# Tuning a nanobody against an HPt domain-containing protein

The target is an HPt domain-containing protein from Duganella violaceicalia.

Target sequence: MQQSRAALLDLEELQDIYDDGALRVLLVQVRQHLTTDAASMHTEAASGAFADCTTTIHRLKSMLMFLSGERLRADFEDVEAALLNAPSAIATTLLRLQQQLDRFDAELAEALARLP

Starting nanobody, numbered sequentially along the chain: QVQLQESGGGLVQPGGSLRLSCAASGSISEFNRVGWYRQAPGKQREPVAISRIRRSDEYAEPVKGRFTISRDNAQNKVYLQMNSLKPEDTAVYYCWLQSIREFEESWGQGTQVTVSS

Backbone model:
Amino acid sequence: MQQSRAALLDLEELQDIYDDGALRVLLVQVRQHLTTDAASMHTEAASGAFADCTTTIHRLKSMLMFLSGERLRADFEDVEAALLNAPSAIATTLLRLQQQLDRFDAELAEALARLP
Amino acid sequence: QVQLQESGGGLVQPGGSLRLSCAASGSISEFNRVGWYRQAPGKQREPVAISRIRRSDEYAEPVKGRFTISRDNAQNKVYLQMNSLKPEDTAVYYCWLQSIREFEESWGQGTQVTVSS
Repeated sequence: MQQSRAALLDLEELQDIYDDGALRVLLVQVRQHLTTDAASMHTEAASGAFADCTTTIHRLKSMLMFLSGERLRADFEDVEAALLNAPSAIATTLLRLQQQLDRFDAELAEALARLP
Repeated sequence: QVQLQESGGGLVQPGGSLRLSCAASGSISEFNRVGWYRQAPGKQREPVAISRIRRSDEYAEPVKGRFTISRDNAQNKVYLQMNSLKPEDTAVYYCWLQSIREFEESWGQGTQVTVSS
């Protein structure tokens, strides 16, 4: 099907680096951290705990930036900038980031289903 | 930590060509991703060309067909051949490499490219 934008997860690149067992462990751990940190970033932003939210965003960014094909970098940087100096943009940038994280998690799930 | 140094920038007329070179202080053969980014005045740094091990090279839409990335693992160098240069290509160009396994990323100091008559 066309209309697919470039995948956020480059599974073939990861399979060149990790055997299937190691890759399964990695992807399960990424999904767990993604779920936890995504929930935290929303709670922290809604309560005005912007320093905590920034820490959570940095953690997510560090984990996902090396797994993705650079497509998430701008979305993370937009949230970081909003947290730093544009509070009125936090909700919009966070929503856009969450939409991309949902796509990424779906790709993680598909990749796990295809590994032994 | 691998150190990167760019060269080959300069002033060139529209339609001209330049070849950027990036010398690495160590082996680049195990870096999953190597590439070139650029930053024009007042703009965010943006990807230009990325080479990935055993994958097709990726190019930003404005440079497709005009720019070609290559690497020389034996000499630990990355190149960017830039043809049919336009004024909008004016920017500082940065060499970049990234290792997924080591969670490592390195940037060069940048080389200025100016396309002007």

All structures and binding effects here come from computation rather than measurement.

## 1. I100L

With I100L, the binder is predicted to underperform the current lead, which is the starting nanobody. In CDR3, I100 rests against target E13, L14 and I17, while the leucine variant has no reliable modelled pose. Leucine is just as hydrophobic but branches farther from the backbone, so shape may matter here.

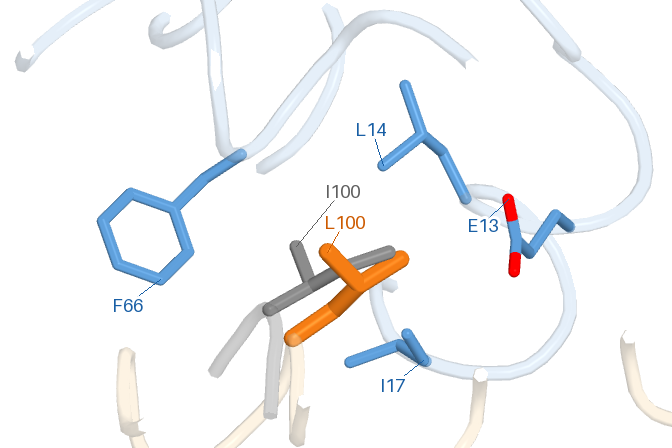
I100L beside target E13, L14, I17 and F66, with the old side chain gray, the new one orange and target residues blue. These views use one predicted model apiece and draw its polar contacts as dashes; some don't hold up in repeat predictions, and the text doesn't count them.

## 2. R52Y

Scoring of R52Y places its predicted binding far below the current lead. R52, in CDR2, forms salt bridges with target D10 and E13. Tyrosine can donate a hydrogen bond but has no positive charge to offer these acids. That loss is a plausible cause, though the variant's placement is too uncertain to inspect.

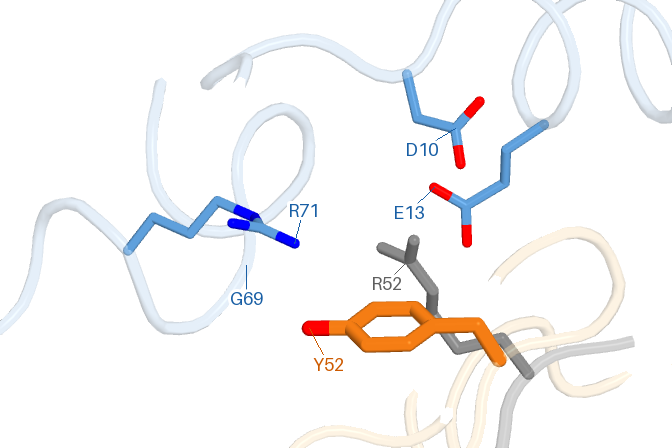
R52Y near target D10, E13, G69 and R71.

## 3. R55N

Owing to R55N, the complex is expected to weaken. This CDR2 arginine pairs with target D10 and E12. Asparagine is short and neutral, and the variant does not settle convincingly on the target. The result cannot tell us whether the missing ingredient is charge, reach or contact surface.

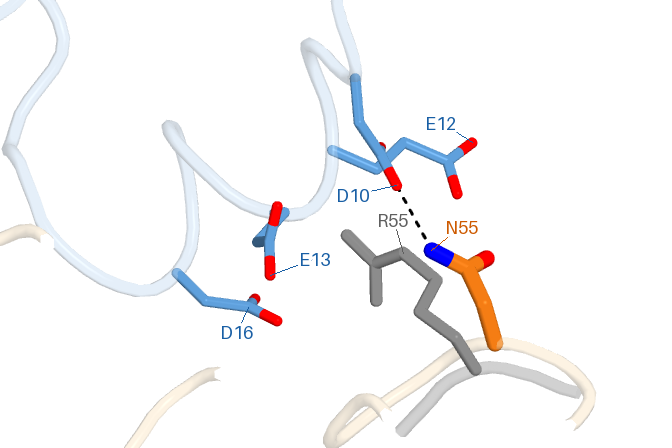
R55N near target D10, E12, E13 and D16.

## 4. I100W + F103N

It would seem that I100W + F103N leaves predicted affinity much lower. Both sit in CDR3, where I100 meets target E13, L14 and I17, and F103 lies against target F66. No dependable pose emerges. Tryptophan may crowd the first site and asparagine may be too polar for the second, but their effects cannot be separated.

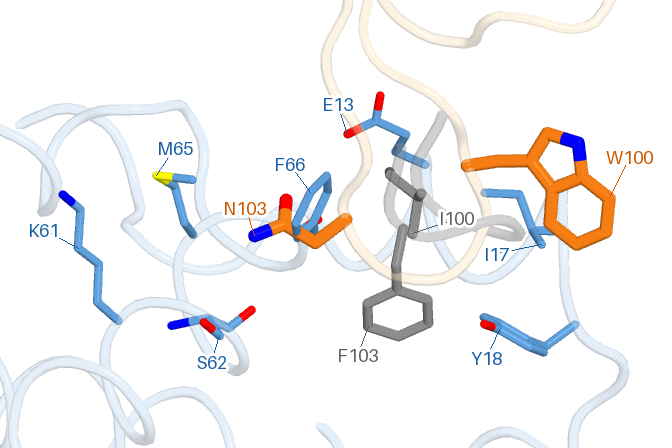
I100W + F103N laid onto the earlier design's pose, near target E13, I17, Y18, S62, M65 and F66.

## 5. R33H + F103I

Given R33H + F103I, the binder is predicted to fall far short of the current lead. R33 in CDR1 makes a salt bridge with target E13, which a shorter, mostly neutral histidine is unlikely to replace. Isoleucine keeps binder position 103 hydrophobic but presents a different shape to target F66. Without a trustworthy pose, either mutation or both could be responsible.

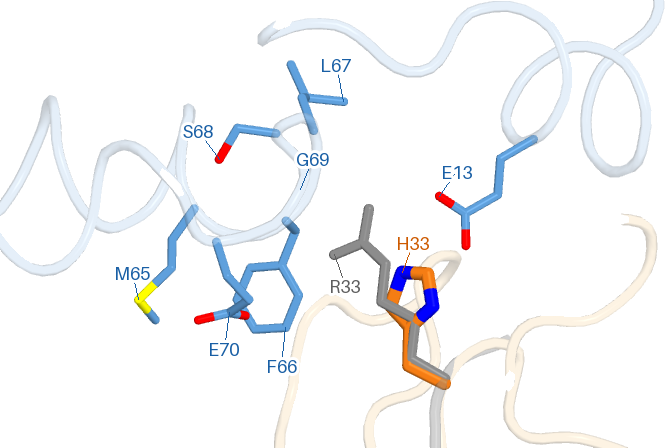
R33H, with the variant laid onto the earlier design's pose, near target E13, F66 and E70.

## 6. R52P

R52P scores below the current lead for predicted binding. Proline cannot make the arginine's salt bridges to target D10 and E13, and it also restricts the CDR2 backbone. The binding mode is unresolved, but the loss of charge shared with R52Y suggests that these acids need a positive partner here.

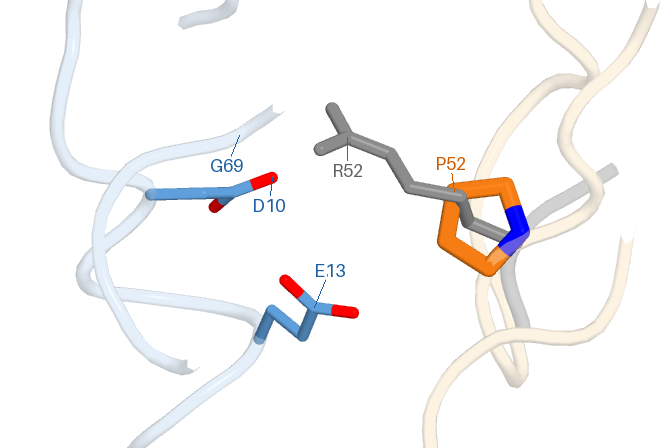
R52P near target D10, E13 and G69.

## 7. S99T

S99T weakens the modelled complex. S99 in CDR3 only grazes target F66, yet adding a methyl group leaves the variant without a clear pose. The contacts do not explain this, though branching next to the backbone might disturb the loop.

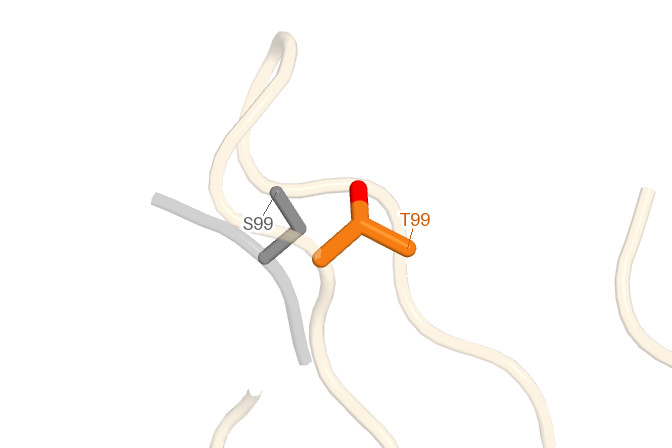
S99T laid onto the earlier design's pose, with no target residue close enough to draw.

## 8. I53K

I53K appears to leave computed affinity far lower. I53 in CDR2 makes only glancing contact with target D16. A lysine near an acid sounds attractive, but the variant cannot be placed with confidence. So little direct contact hardly accounts for the drop, and the isoleucine may instead support the loop that presents binder R52, R54 and R55.

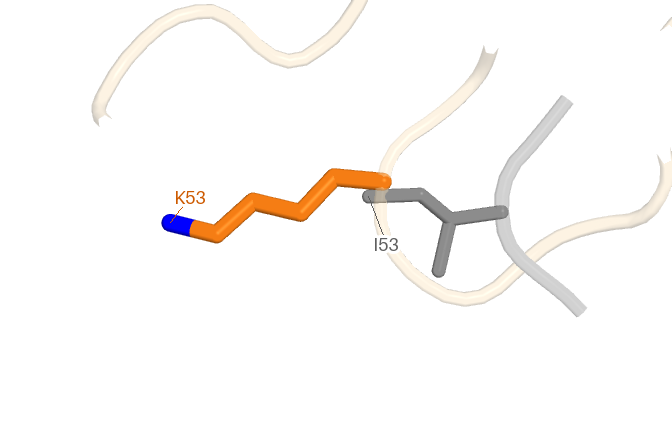
I53K, with no target residue close enough to draw.

## 9. F103M

Carrying F103M, the binder is predicted to outperform the current lead. Methionine lies against target F66 just as phenylalanine does, while binder I100 loses its contact with target L14. No added contact explains the gain, but a flexible hydrophobic chain may fit against the target's ring more comfortably than a second rigid ring. This variant becomes the current lead.

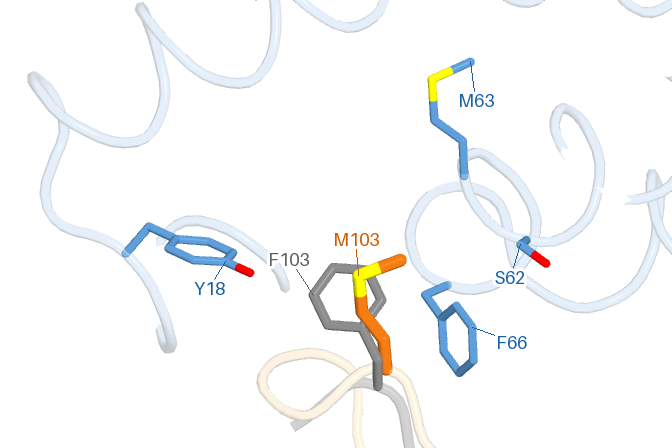
F103M near target Y18, S62, M63 and F66.

## 10. Q98I

Scoring puts Q98I below the current lead in predicted binding. Both glutamine and isoleucine at this CDR3 position contact target F66, so extra hydrophobicity finds no new partner. Meanwhile, binder R55 loses its salt bridge to target D10 and its packing against target E13. The branched side chain may shift how the nanobody sits, at a cost to CDR2. Q98 stays.

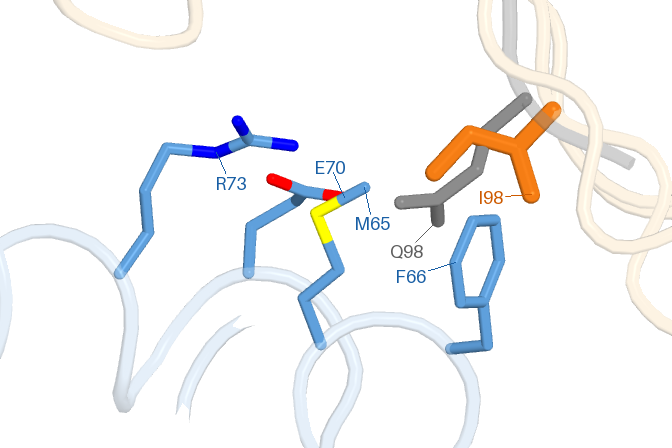
Q98I near target M65, F66, E70 and R73.

## 11. S99H + I100V

With S99H + I100V, the complex is predicted to strengthen. H99, like the serine, only brushes target F66. At binder position 100, isoleucine contacts target E13 and I17, whereas valine contacts I17 and F66. Elsewhere, binder R52 loses its salt bridge to target D10, and binder R55 its hydrogen bond to the target E12 backbone.

Valine keeps isoleucine's branching in a smaller side chain, which may suit this hydrophobic patch. Neither mutation is tested alone, so the credit belongs to the pair, and both join the current lead.

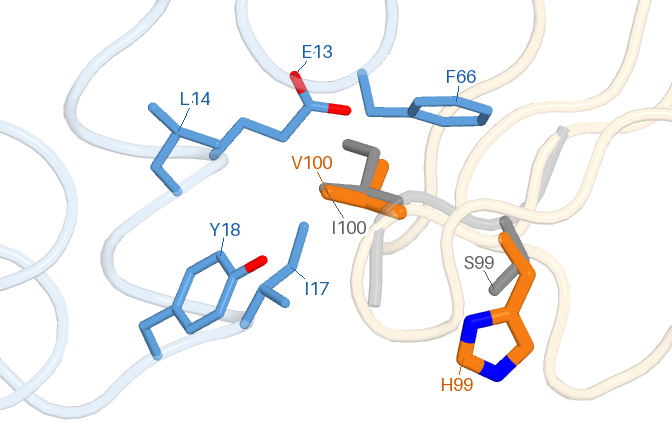
S99H + I100V near target E13, L14, I17, Y18 and F66.

## 12. R55F

R55F would seem to leave predicted affinity higher. The arginine has salt bridges to target D10 and E12 and leans on E13, while phenylalanine lies across target E12, E13 and D16. Acidic residues have carbon stems that a ring can cover. In addition, binder R52 regains its salt bridge to target D10, and binder R33 both pairs with D10 and packs against target E13.

One reading is that the ring supplies broad contact, which asparagine could not, while neighboring arginines take over the charge pairing. R55F is carried forward.

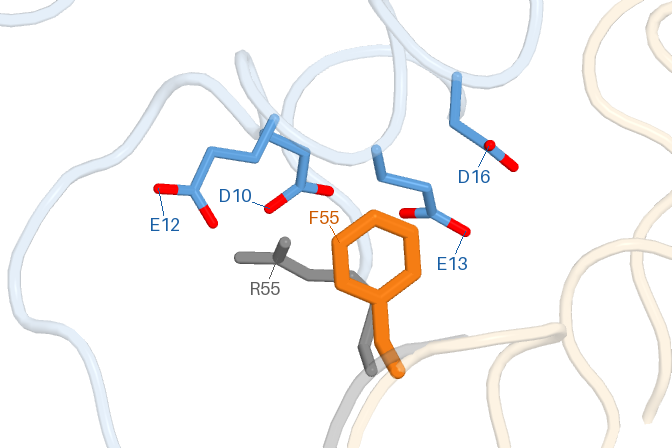
R55F near target D10, E12, E13 and D16.

## 13. F55Y + S56N

Assessed with F55Y + S56N, the binder is expected to trail the current lead. Tyrosine keeps the packing on target E12 and E13 and hydrogen bonds to their backbones, while a hydrogen bond replaces the packing on target D16. Neither serine nor asparagine at binder position 56 holds a steady target contact. At target E70, binder W96 gains a contact and binder P47 loses one.

The extra hydrogen bonds bring no net benefit, perhaps because burying a hydroxyl costs interactions with water. S56N could also affect the loop, so the cause stays open.

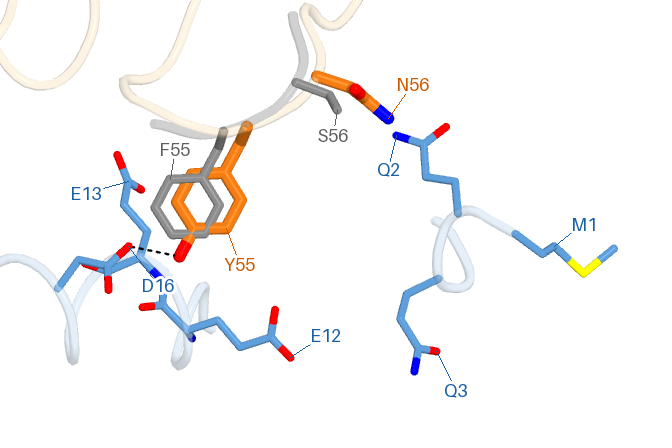
F55Y + S56N near target Q2, E12, E13 and D16.

## 14. F55K

F55K ranks below the current lead in computed binding. Lysine restores salt bridges to target D10 and E12 but gives up the ring's packing on target E12, E13 and D16. Binder R33 also loses its D10 salt bridge and E13 packing. This roughly reverses the contact changes of R55F, suggesting that a positive charge here competes with R33 for target D10.

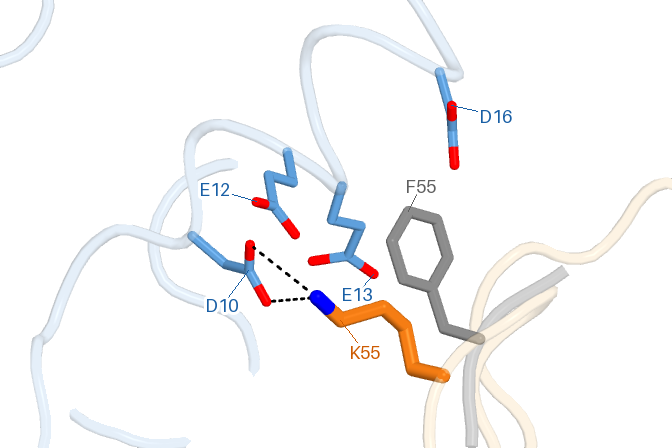
F55K near target D10, E12, E13 and D16.

## 15. R52Q

R52Q is predicted to weaken the complex greatly. In the current lead, R52 forms salt bridges with target D10, E13 and E70 and also packs against E13. Glutamine is polar but shorter and uncharged, and the variant yields no credible pose. As with tyrosine and proline, the likeliest problem is leaving this acidic cluster without its arginine.

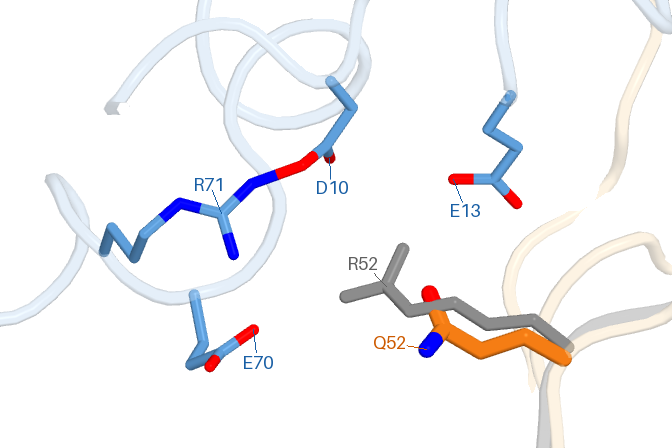
R52Q laid onto the earlier design's pose, near target D10, E13, E70 and R71.

## 16. R101K

It appears that R101K leaves predicted affinity about where it was. Lysine keeps this CDR3 residue's packing against target I17 and Y18 but drops its hydrogen bond to the I17 backbone. Binder P47 also loses contact with target E70. The long carbon stem common to both side chains may matter more than that hydrogen bond. The current lead keeps R101.

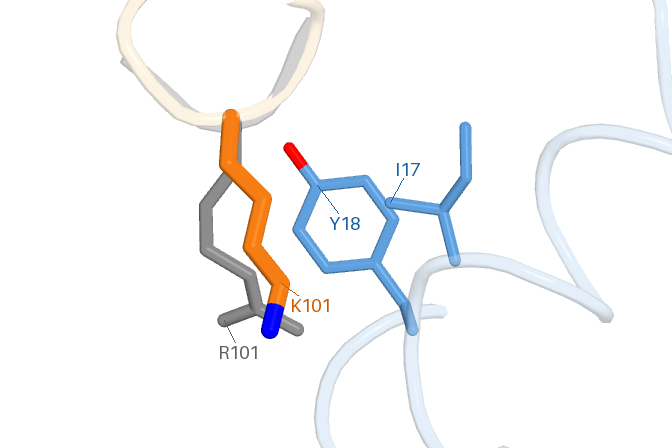
R101K near target I17 and Y18.

## The best design and what the target wants

The best design carries R55F + S99H + I100V + F103M. It is predicted to bind far better than the starting nanobody, with moderate confidence in the modelled interface.

Final sequence: QVQLQESGGGLVQPGGSLRLSCAASGSISEFNRVGWYRQAPGKQREPVAISRIRFSDEYAEPVKGRFTISRDNAQNKVYLQMNSLKPEDTAVYYCWLQHVREMEESWGQGTQVTVSS

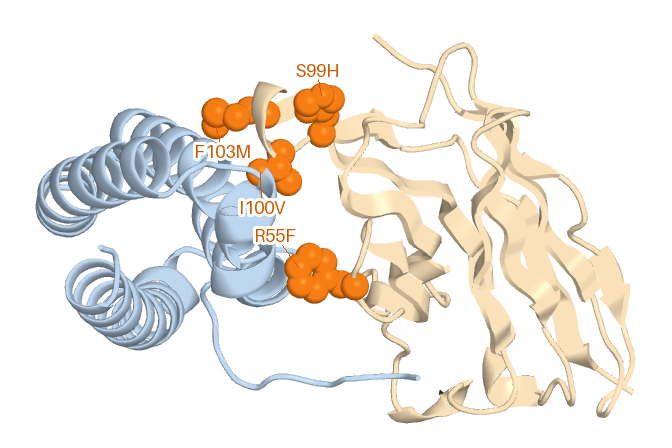
The final complex, with the target pale blue, the binder pale orange and side chains that differ from the start as orange spheres.

On the target's acidic patch, the predictions favor arginines alongside an aromatic ring. Binder R52 pairs with target D10, E13 and E70, and every replacement tried fares worse. Binder R33 pairs with target D10 and E13, and binder R54 with target D16, though neither is mutated alone. At binder position 55, phenylalanine across target E12, E13 and D16 is preferred to arginine or lysine.

Around target I17, Y18 and F66, the predictions favor well-fitted packing. That means valine at binder position 100, accompanied by H99, along with methionine at 103, glutamine at 98 and a long arginine or lysine at 101. Binder Q44, R45 and E105 add untested polar contacts to target D78, E77 and R73, respectively.

The predictions argue against removing the charge at binder position 52, making position 55 small and polar, or adding positive charge just because the target is acidic. They also discourage assuming that conservative swaps such as I100L are harmless, or that residues with little target contact, such as binder I53 and S99, can take any side chain.